The target is the bacterial Fe(3+) ions import ATP-binding protein FbpC 2.

Target sequence: MENKNIIIHDLIIPHINKKIDIELVRGLNYLRGDNGCGKTLLLDYIAGLRKQKKALIQGNESIIYINQTIFFSDRLLGKDFLMFVYRLDSIKNEKITFENYIKSFYGDSEKSKFVFELIGKQWGMLSCGEKNFLYAVILLSLQREWYILDEPFAFIDETRKKFLWDMIEEKVNVGKGIILTSHEEQEWIEGKAHIIEFTETGIKNYN

Starting nanobody, numbered sequentially along the chain: DVQLVESGGGLVQPGGSLRLSCAASESIFSTDVMAWYRQGPGEQRELVAVIFGERTTLYADSVKGRFTISRDNAKNMVYLLMSNLRPEDTAVYYCNRGDEEPWGQGTQVTVSS

A model of the two together, with the target as the first chain:
Amino acid sequence: MENKNIIIHDLIIPHINKKIDIELVRGLNYLRGDNGCGKTLLLDYIAGLRKQKKALIQGNESIIYINQTIFFSDRLLGKDFLMFVYRLDSIKNEKITFENYIKSFYGDSEKSKFVFELIGKQWGMLSCGEKNFLYAVILLSLQREWYILDEPFAFIDETRKKFLWDMIEEKVNVGKGIILTSHEEQEWIEGKAHIIEFTETGIKNYN
Amino acid sequence: DVQLVESGGGLVQPGGSLRLSCAASESIFSTDVMAWYRQGPGEQRELVAVIFGERTTLYADSVKGRFTISRDNAKNMVYLLMSNLRPEDTAVYYCNRGDEEPWGQGTQVTVSS
Repeated sequence: MENKNIIIHDLIIPHINKKIDIELVRGLNYLRGDNGCGKTLLLDYIAGLRKQKKALIQGNESIIYINQTIFFSDRLLGKDFLMFVYRLDSIKNEKITFENYIKSFYGDSEKSKFVFELIGKQWGMLSCGEKNFLYAVILLSLQREWYILDEPFAFIDETRKKFLWDMIEEKVNVGKGIILTSHEEQEWIEGKAHIIEFTETGIKNYN
Repeated sequence: DVQLVESGGGLVQPGGSLRLSCAASESIFSTDVMAWYRQGPGEQRELVAVIFGERTTLYADSVKGRFTISRDNAKNMVYLLMSNLRPEDTAVYYCNRGDEEPWGQGTQVTVSS
């Protein structure tokens, strides 16, 4: 039986003058530190977007990076983006599958209906917050072992932030790994997350 | 509209590697969707890899773990690094901005058995 964490040995980040060893555990990992400290660069290595010859990075075979909104063709619908994503992941009956996933959180509520309304709009007609929300919701609906959420709450209203937190909690509850960055620190993160903090001299781990 | 020119294809033995390149005629913004497709003999064009923005990558199951999509927005380039190639990877490879016209001429990849 394999309960894989992500393990990093001997990684070099230019802003840190020593080799970095990190273990990311199943559940919530909160990555914090000042801007320019190497957070994004570390996330690139975790996601497999960068390679470093002498560093070891293991356990990241099933991972998706979710960041702020993207530009998709303005005249295509949100559901066209959904179908594009699901087709690549070989997900059949994409509308039914997505609707059931969304309803698993709030049933036939107004919160669920809001998502279904967004899917029906042209991408160019969505606000920045609506794009960010829909993008994150669709990608979180994919089955992965690890999810990087890099500033996922930017420009999103409080109701939609709650929705995203419920989705994050669901992933944690079913044993997935979450790697989160956010300027919006919450008291509930303390005691629930492994905190990984970048400092000028290295990386500190604490709860 | 943006013209896309694929290159880097060729003949390679099974287990080999190739790096495909896609040059865009105009600037590619970091938020643009870029994708690689392939079309085998007598087959429909199929999506094999996509990059959303700078960092979100998705792969078809048939290429997961063997192919890596990347982009260099400063050079207006998109890449597909293919490793551990198999005969079934033989196809014309195309890059595109999300299944929209116009399509380039593609680049042929042939994996000999």

All structures and binding outcomes here are computed predictions, not measurements.

## Candidate 1

Up, down or flat: binding after R55→Q, L58→I and D99→P in the starting nanobody?

Prediction: Down. In CDR2, Q55 hydrogen-bonds to the target's N67 but gives up arginine's salt bridge to D44. I58 keeps leucine's contacts, and P99 in CDR3 gains the target's L76 and F84. The lost charge pair is a plausible cause, though three mutations share the result.

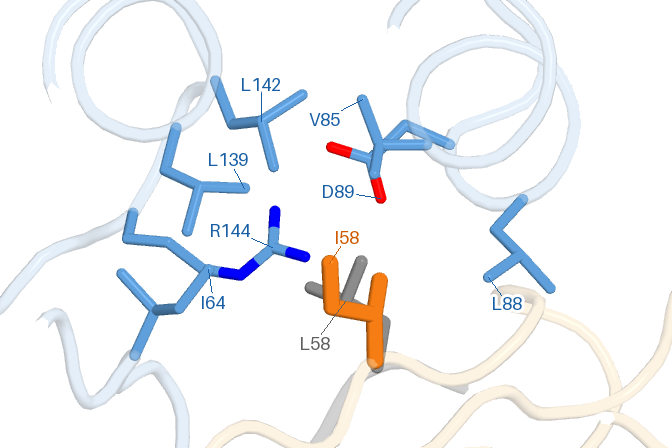
L58→I beside target I64, V85 and L88, with the old side chain gray, the new one orange and target residues blue. In every panel, a dashed line is a polar contact in that particular model; the discussion ignores those that don't recur across predictions.

## Candidate 2

With F52→L, G98→Y and E100→Y, does binding match, exceed or fall short of the start?

Prediction: It exceeds it. In CDR3, Y98 lays a ring against the target's F72 and F84, where glycine offered almost nothing. L52 in CDR2 keeps target F81 and Y135 but releases F84 and V85, while Y100 loses glutamate's hydrogen bond to S73. The binder's K64 also gains a salt bridge to target D89. New aromatic packing may outweigh the losses. All three mutations carry forward into the best design so far.

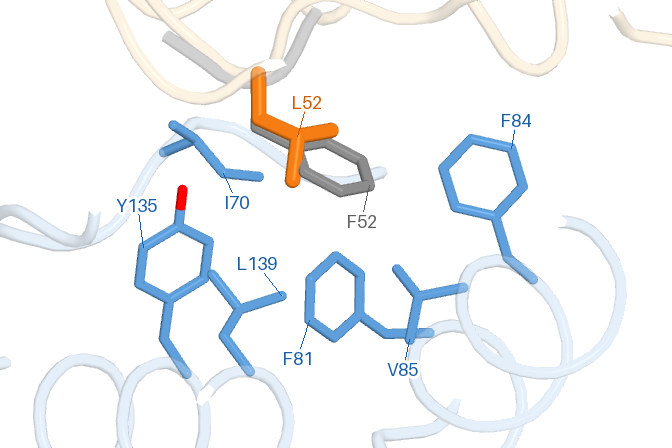
F52→L among target F81, F84, V85 and Y135.

## Candidate 3

Before D32→L and L52→P go on an order sheet, do they hurt binding?

Prediction: Yes, severely, and no reliable complex emerges. D32 in CDR1 only grazed the target's F71, whereas L52 rested against F81 and Y135. Proline may distort CDR2, but there are no trustworthy contacts to confirm this.

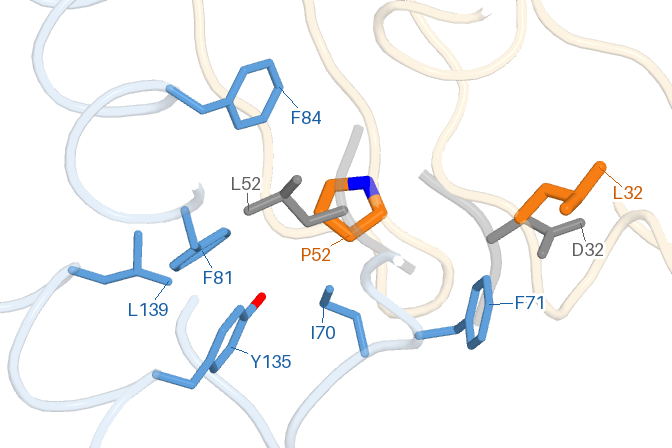
L52→P and D32→L laid onto the earlier pose, near target F71, F81 and Y135.

## Candidate 4

Do R55→L and Y59→F gain or lose affinity against the best design so far?

Prediction: They lose a great deal, leaving the binding mode uncertain. Y59 in CDR2 hardly reached the target's L88 and D89. Leucine at 55 cannot replace the salt bridge to target D44, making it the likelier culprit.

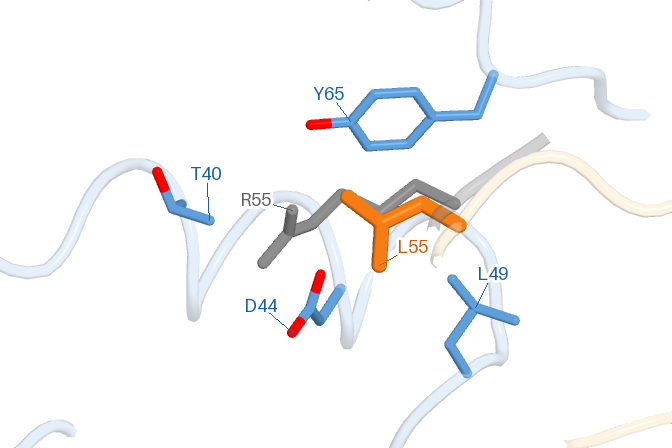
R55→L near target D44, L49 and Y65.

## Candidate 5

True or false: L52→T, G53→N and Y98→R together outperform the best design so far.

Prediction: False, they do far worse, with no dependable placement on the target. Two side chains that met the target's aromatic residues become polar or charged, and CDR2 loses a flexible glycine near target I70. Any of these could matter.

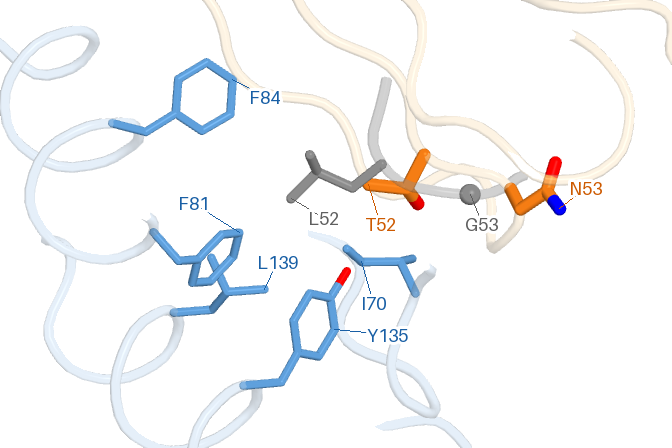
L52→T and G53→N laid onto the earlier pose, near target I70, F81 and Y135.

## Candidate 6

Does binding go up, go down or stay flat after T31→R and R55→Y?

Prediction: Down. R31 in CDR1 keeps the backbone hydrogen bond to the target's F71 and adds contacts with Q68 and I70. Y55 still lies against target L49 and Y65 but has no charge for D44. Extra contacts apparently fail to repay that salt bridge.

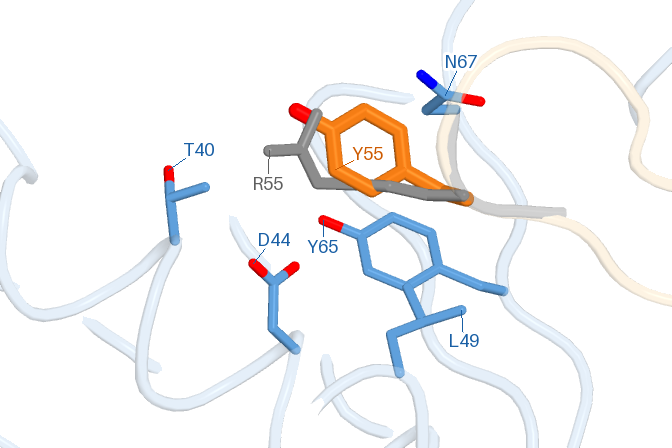
R55→Y near target D44, L49 and Y65.

## Candidate 7

With Y59→L and Y98→R, does binding match, exceed or fall short of the best design so far?

Prediction: It falls short. Position 59 stays at the fringe, and R98 still meets the target's F72 and F84. The contacts hardly explain the drop, although a charged group may suit those nonpolar rings less well than tyrosine does.

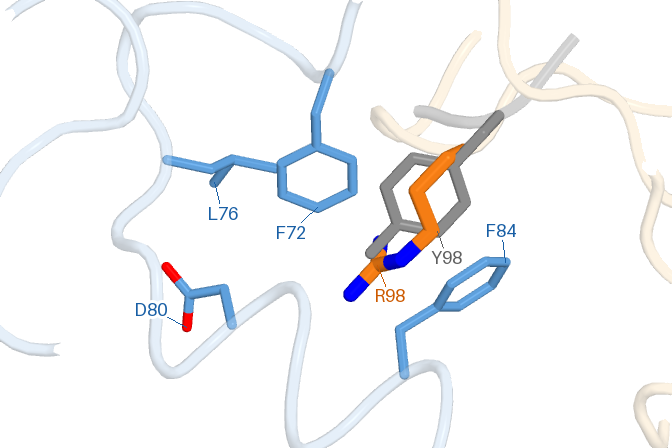
Y98→R beside target F72, L76, D80 and F84.

## Candidate 8

Would ordering L52→M with R55→D mean giving up some binding?

Prediction: Yes, a lot, and the complex cannot be modelled with confidence. Methionine keeps position 52 hydrophobic, but aspartate at 55 would face the target's D44 with a like charge, probably turning attraction into repulsion.

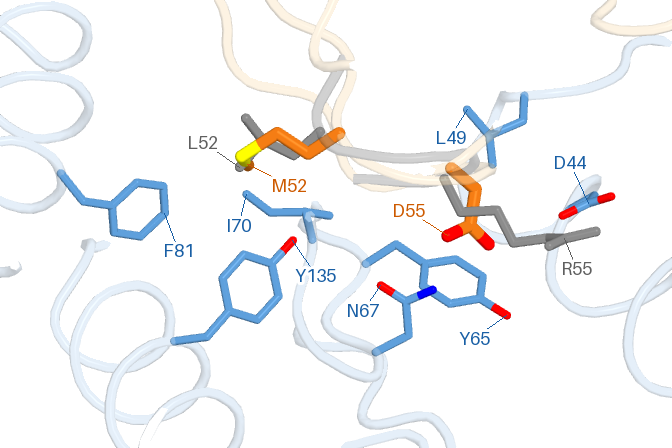
L52→M and R55→D laid onto the earlier pose, near target D44, Y65, F81 and Y135.

## Candidate 9

Is affinity gained or lost with R55→T and Y98→V?

Prediction: Lost, by a wide margin. T55 keeps the target's L49 and Y65 and hydrogen-bonds to N67, but the D44 salt bridge is gone. The short V98 reaches target F84 and no longer F72, which the binder's V33 picks up. Weakening two parts of the interface at once may explain the size of the drop.

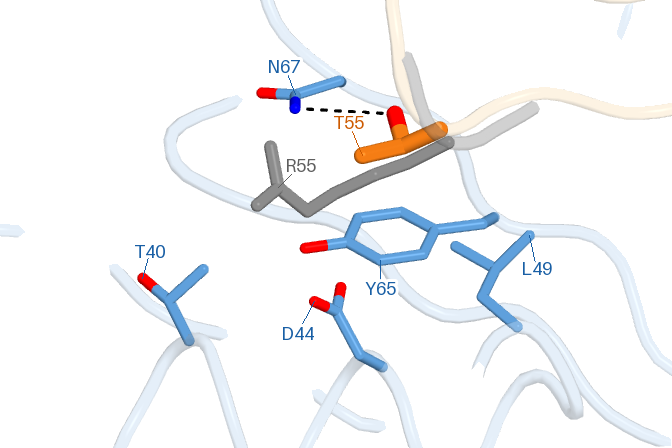
R55→T near target D44, L49, Y65 and N67.

## Candidate 10

True or false: L52→S with T56→G beats the best design so far.

Prediction: False, it is far weaker and finds no convincing position on the target. T56 in CDR2 hydrogen-bonded to the backbone of the target's Y65 and to Y135. Glycine lacks its hydroxyl, and serine offers little of leucine's nonpolar surface, so both probably cost something.

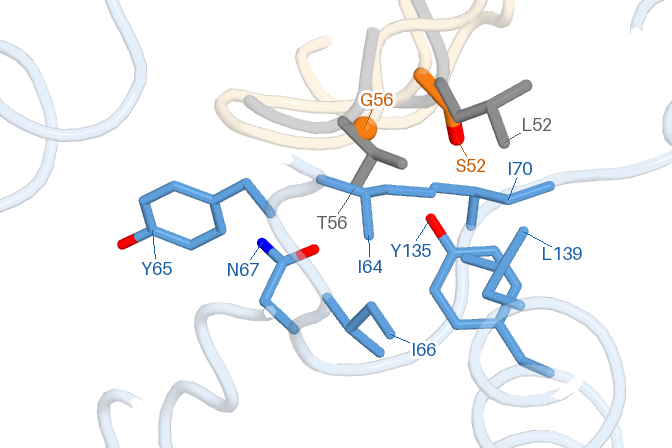
T56→G and L52→S laid onto the earlier pose, near target I64, Y65 and Y135.

## Candidate 11

Up, down or flat: binding after G53→M, T56→Y and D99→Q?

Prediction: Sharply down, with no credible bound structure. Two small CDR2 residues become bulky and may crowd the target around Y65 and I70. Q99 also cannot keep the salt bridge that D99 makes with target R75 in the best design so far.

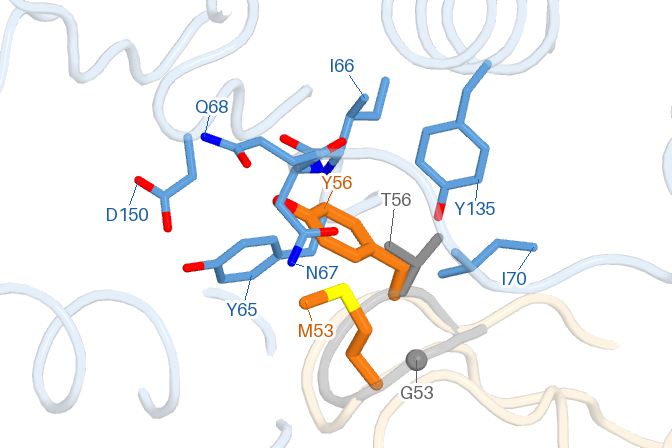
T56→Y and G53→M laid onto the earlier pose, near target Y65, I70 and Y135.

## Candidate 12

Do V33→I, V50→W and L52→H retain, exceed or fall short of the binding of the best design so far?

Prediction: They fall far short. I33 in CDR1 and W50 in CDR2 both touch more of the target, including F81, while H52 leaves F81 and hydrogen-bonds to Y135. Yet the binder's T56 loses target I64, and Y98 loses F72. The added bulk may push established contacts apart.

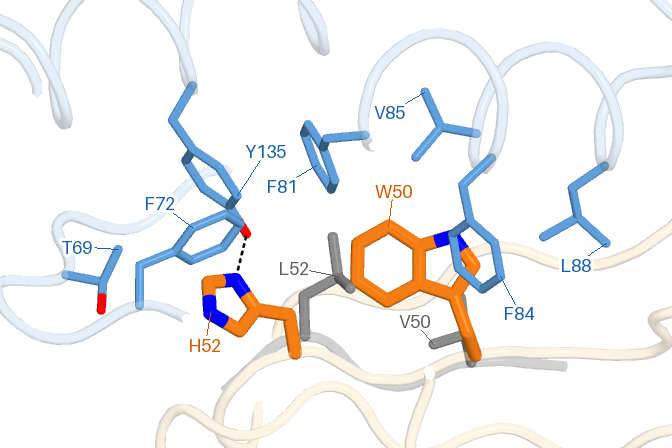
L52→H and V50→W among target F72, F81, F84, L88 and Y135.

## Candidate 13

Before T31→N and V50→A are ordered, is there a cost to binding?

Prediction: No, they help. N31 keeps the backbone hydrogen bond to the target's F71 but stops packing against it. A50 keeps target F84 and releases L88, while the binder's framework residue L47 gains R87. The contacts do not readily explain the gain, though a smaller residue at 50 may let the surfaces settle together. Both mutations carry forward.

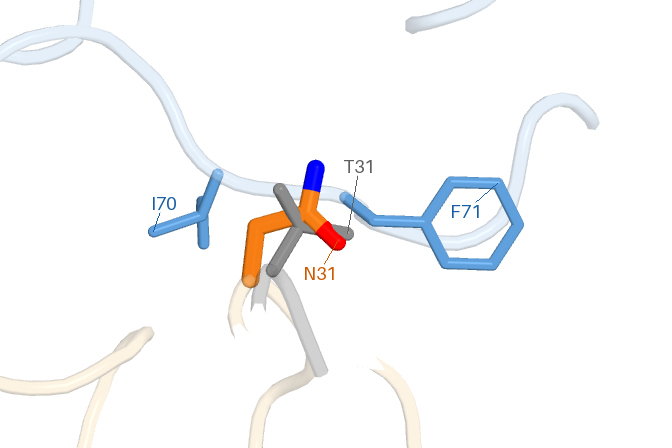
T31→N beside target I70 and F71.

## Candidate 14

Do D32→L and Y98→M raise or lower affinity relative to the best design so far?

Prediction: They raise it. L32 packs against the target's F71, which aspartate only brushed. Flexible M98 keeps target F72 and F84 and trades L76 for D80 and F81. The binder's V33 also gains a backbone hydrogen bond to F71. Both new side chains seem suited to this aromatic surface, and both carry forward. Their success also points to proline as the problem in candidate 3.

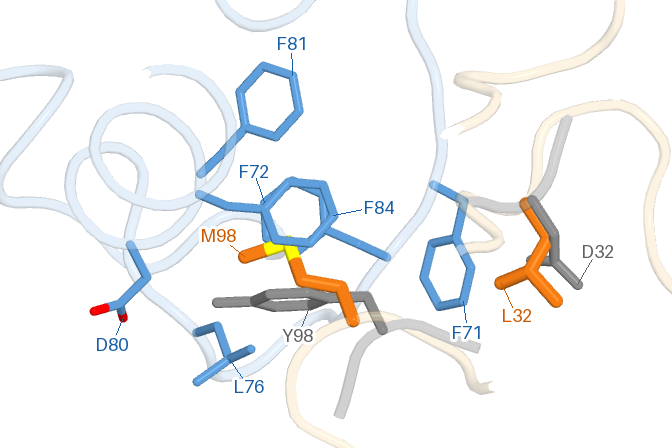
Y98→M and D32→L among target F71, F72, D80, F81 and F84.

## Candidate 15

True or false: L52→E with R55→Y improves on the best design so far.

Prediction: False, it does much worse, and its docking is unresolved. Glutamate would put a charge where leucine met the target's F81, Y135 and L139, while tyrosine again forfeits the D44 salt bridge. Both are plausible causes.

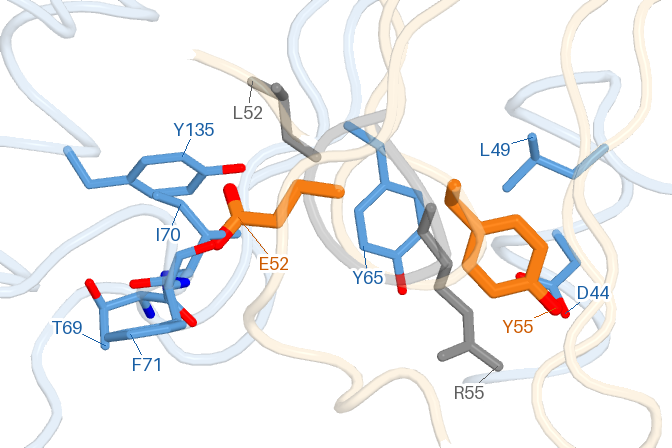
L52→E and R55→Y laid onto the earlier pose, near target D44, Y65 and Y135.

## What this target wants

Candidate 14 is the best overall, with a confidently modelled interface and far better predicted binding than the start. It carries T31→N, D32→L, V50→A, F52→L, G98→M and E100→Y.

Final sequence: DVQLVESGGGLVQPGGSLRLSCAASESIFSNLVMAWYRQGPGEQRELVAAILGERTTLYADSVKGRFTISRDNAKNMVYLLMSNLRPEDTAVYYCNRMDYEPWGQGTQVTVSS

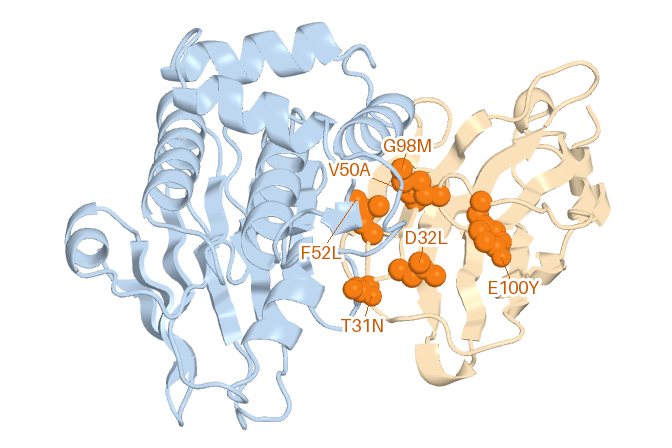
The final complex, with the target pale blue, the binder pale orange and side chains that differ from the start as orange spheres.

The predictions favor nonpolar side chains against the target's F71, F72, F81, F84 and L88. On the binder, that means leucine at 32, 47, 52 and 58, compact residues at 33 and 50, and methionine or tyrosine at 98. They also favor specific polar partners: binder R55 for target D44, binder T56 for the Y65 backbone and Y135, and the CDR1 backbone at 31 and 33 for the F71 backbone.

They disfavor replacing R55 or T56, adding bulk at 50 or 53, putting proline or polar residues at 52, and using arginine or valine at 98. Every candidate combines mutations, so these preferences are inferred from patterns. The most consistent is that every candidate without R55 is predicted to bind less well.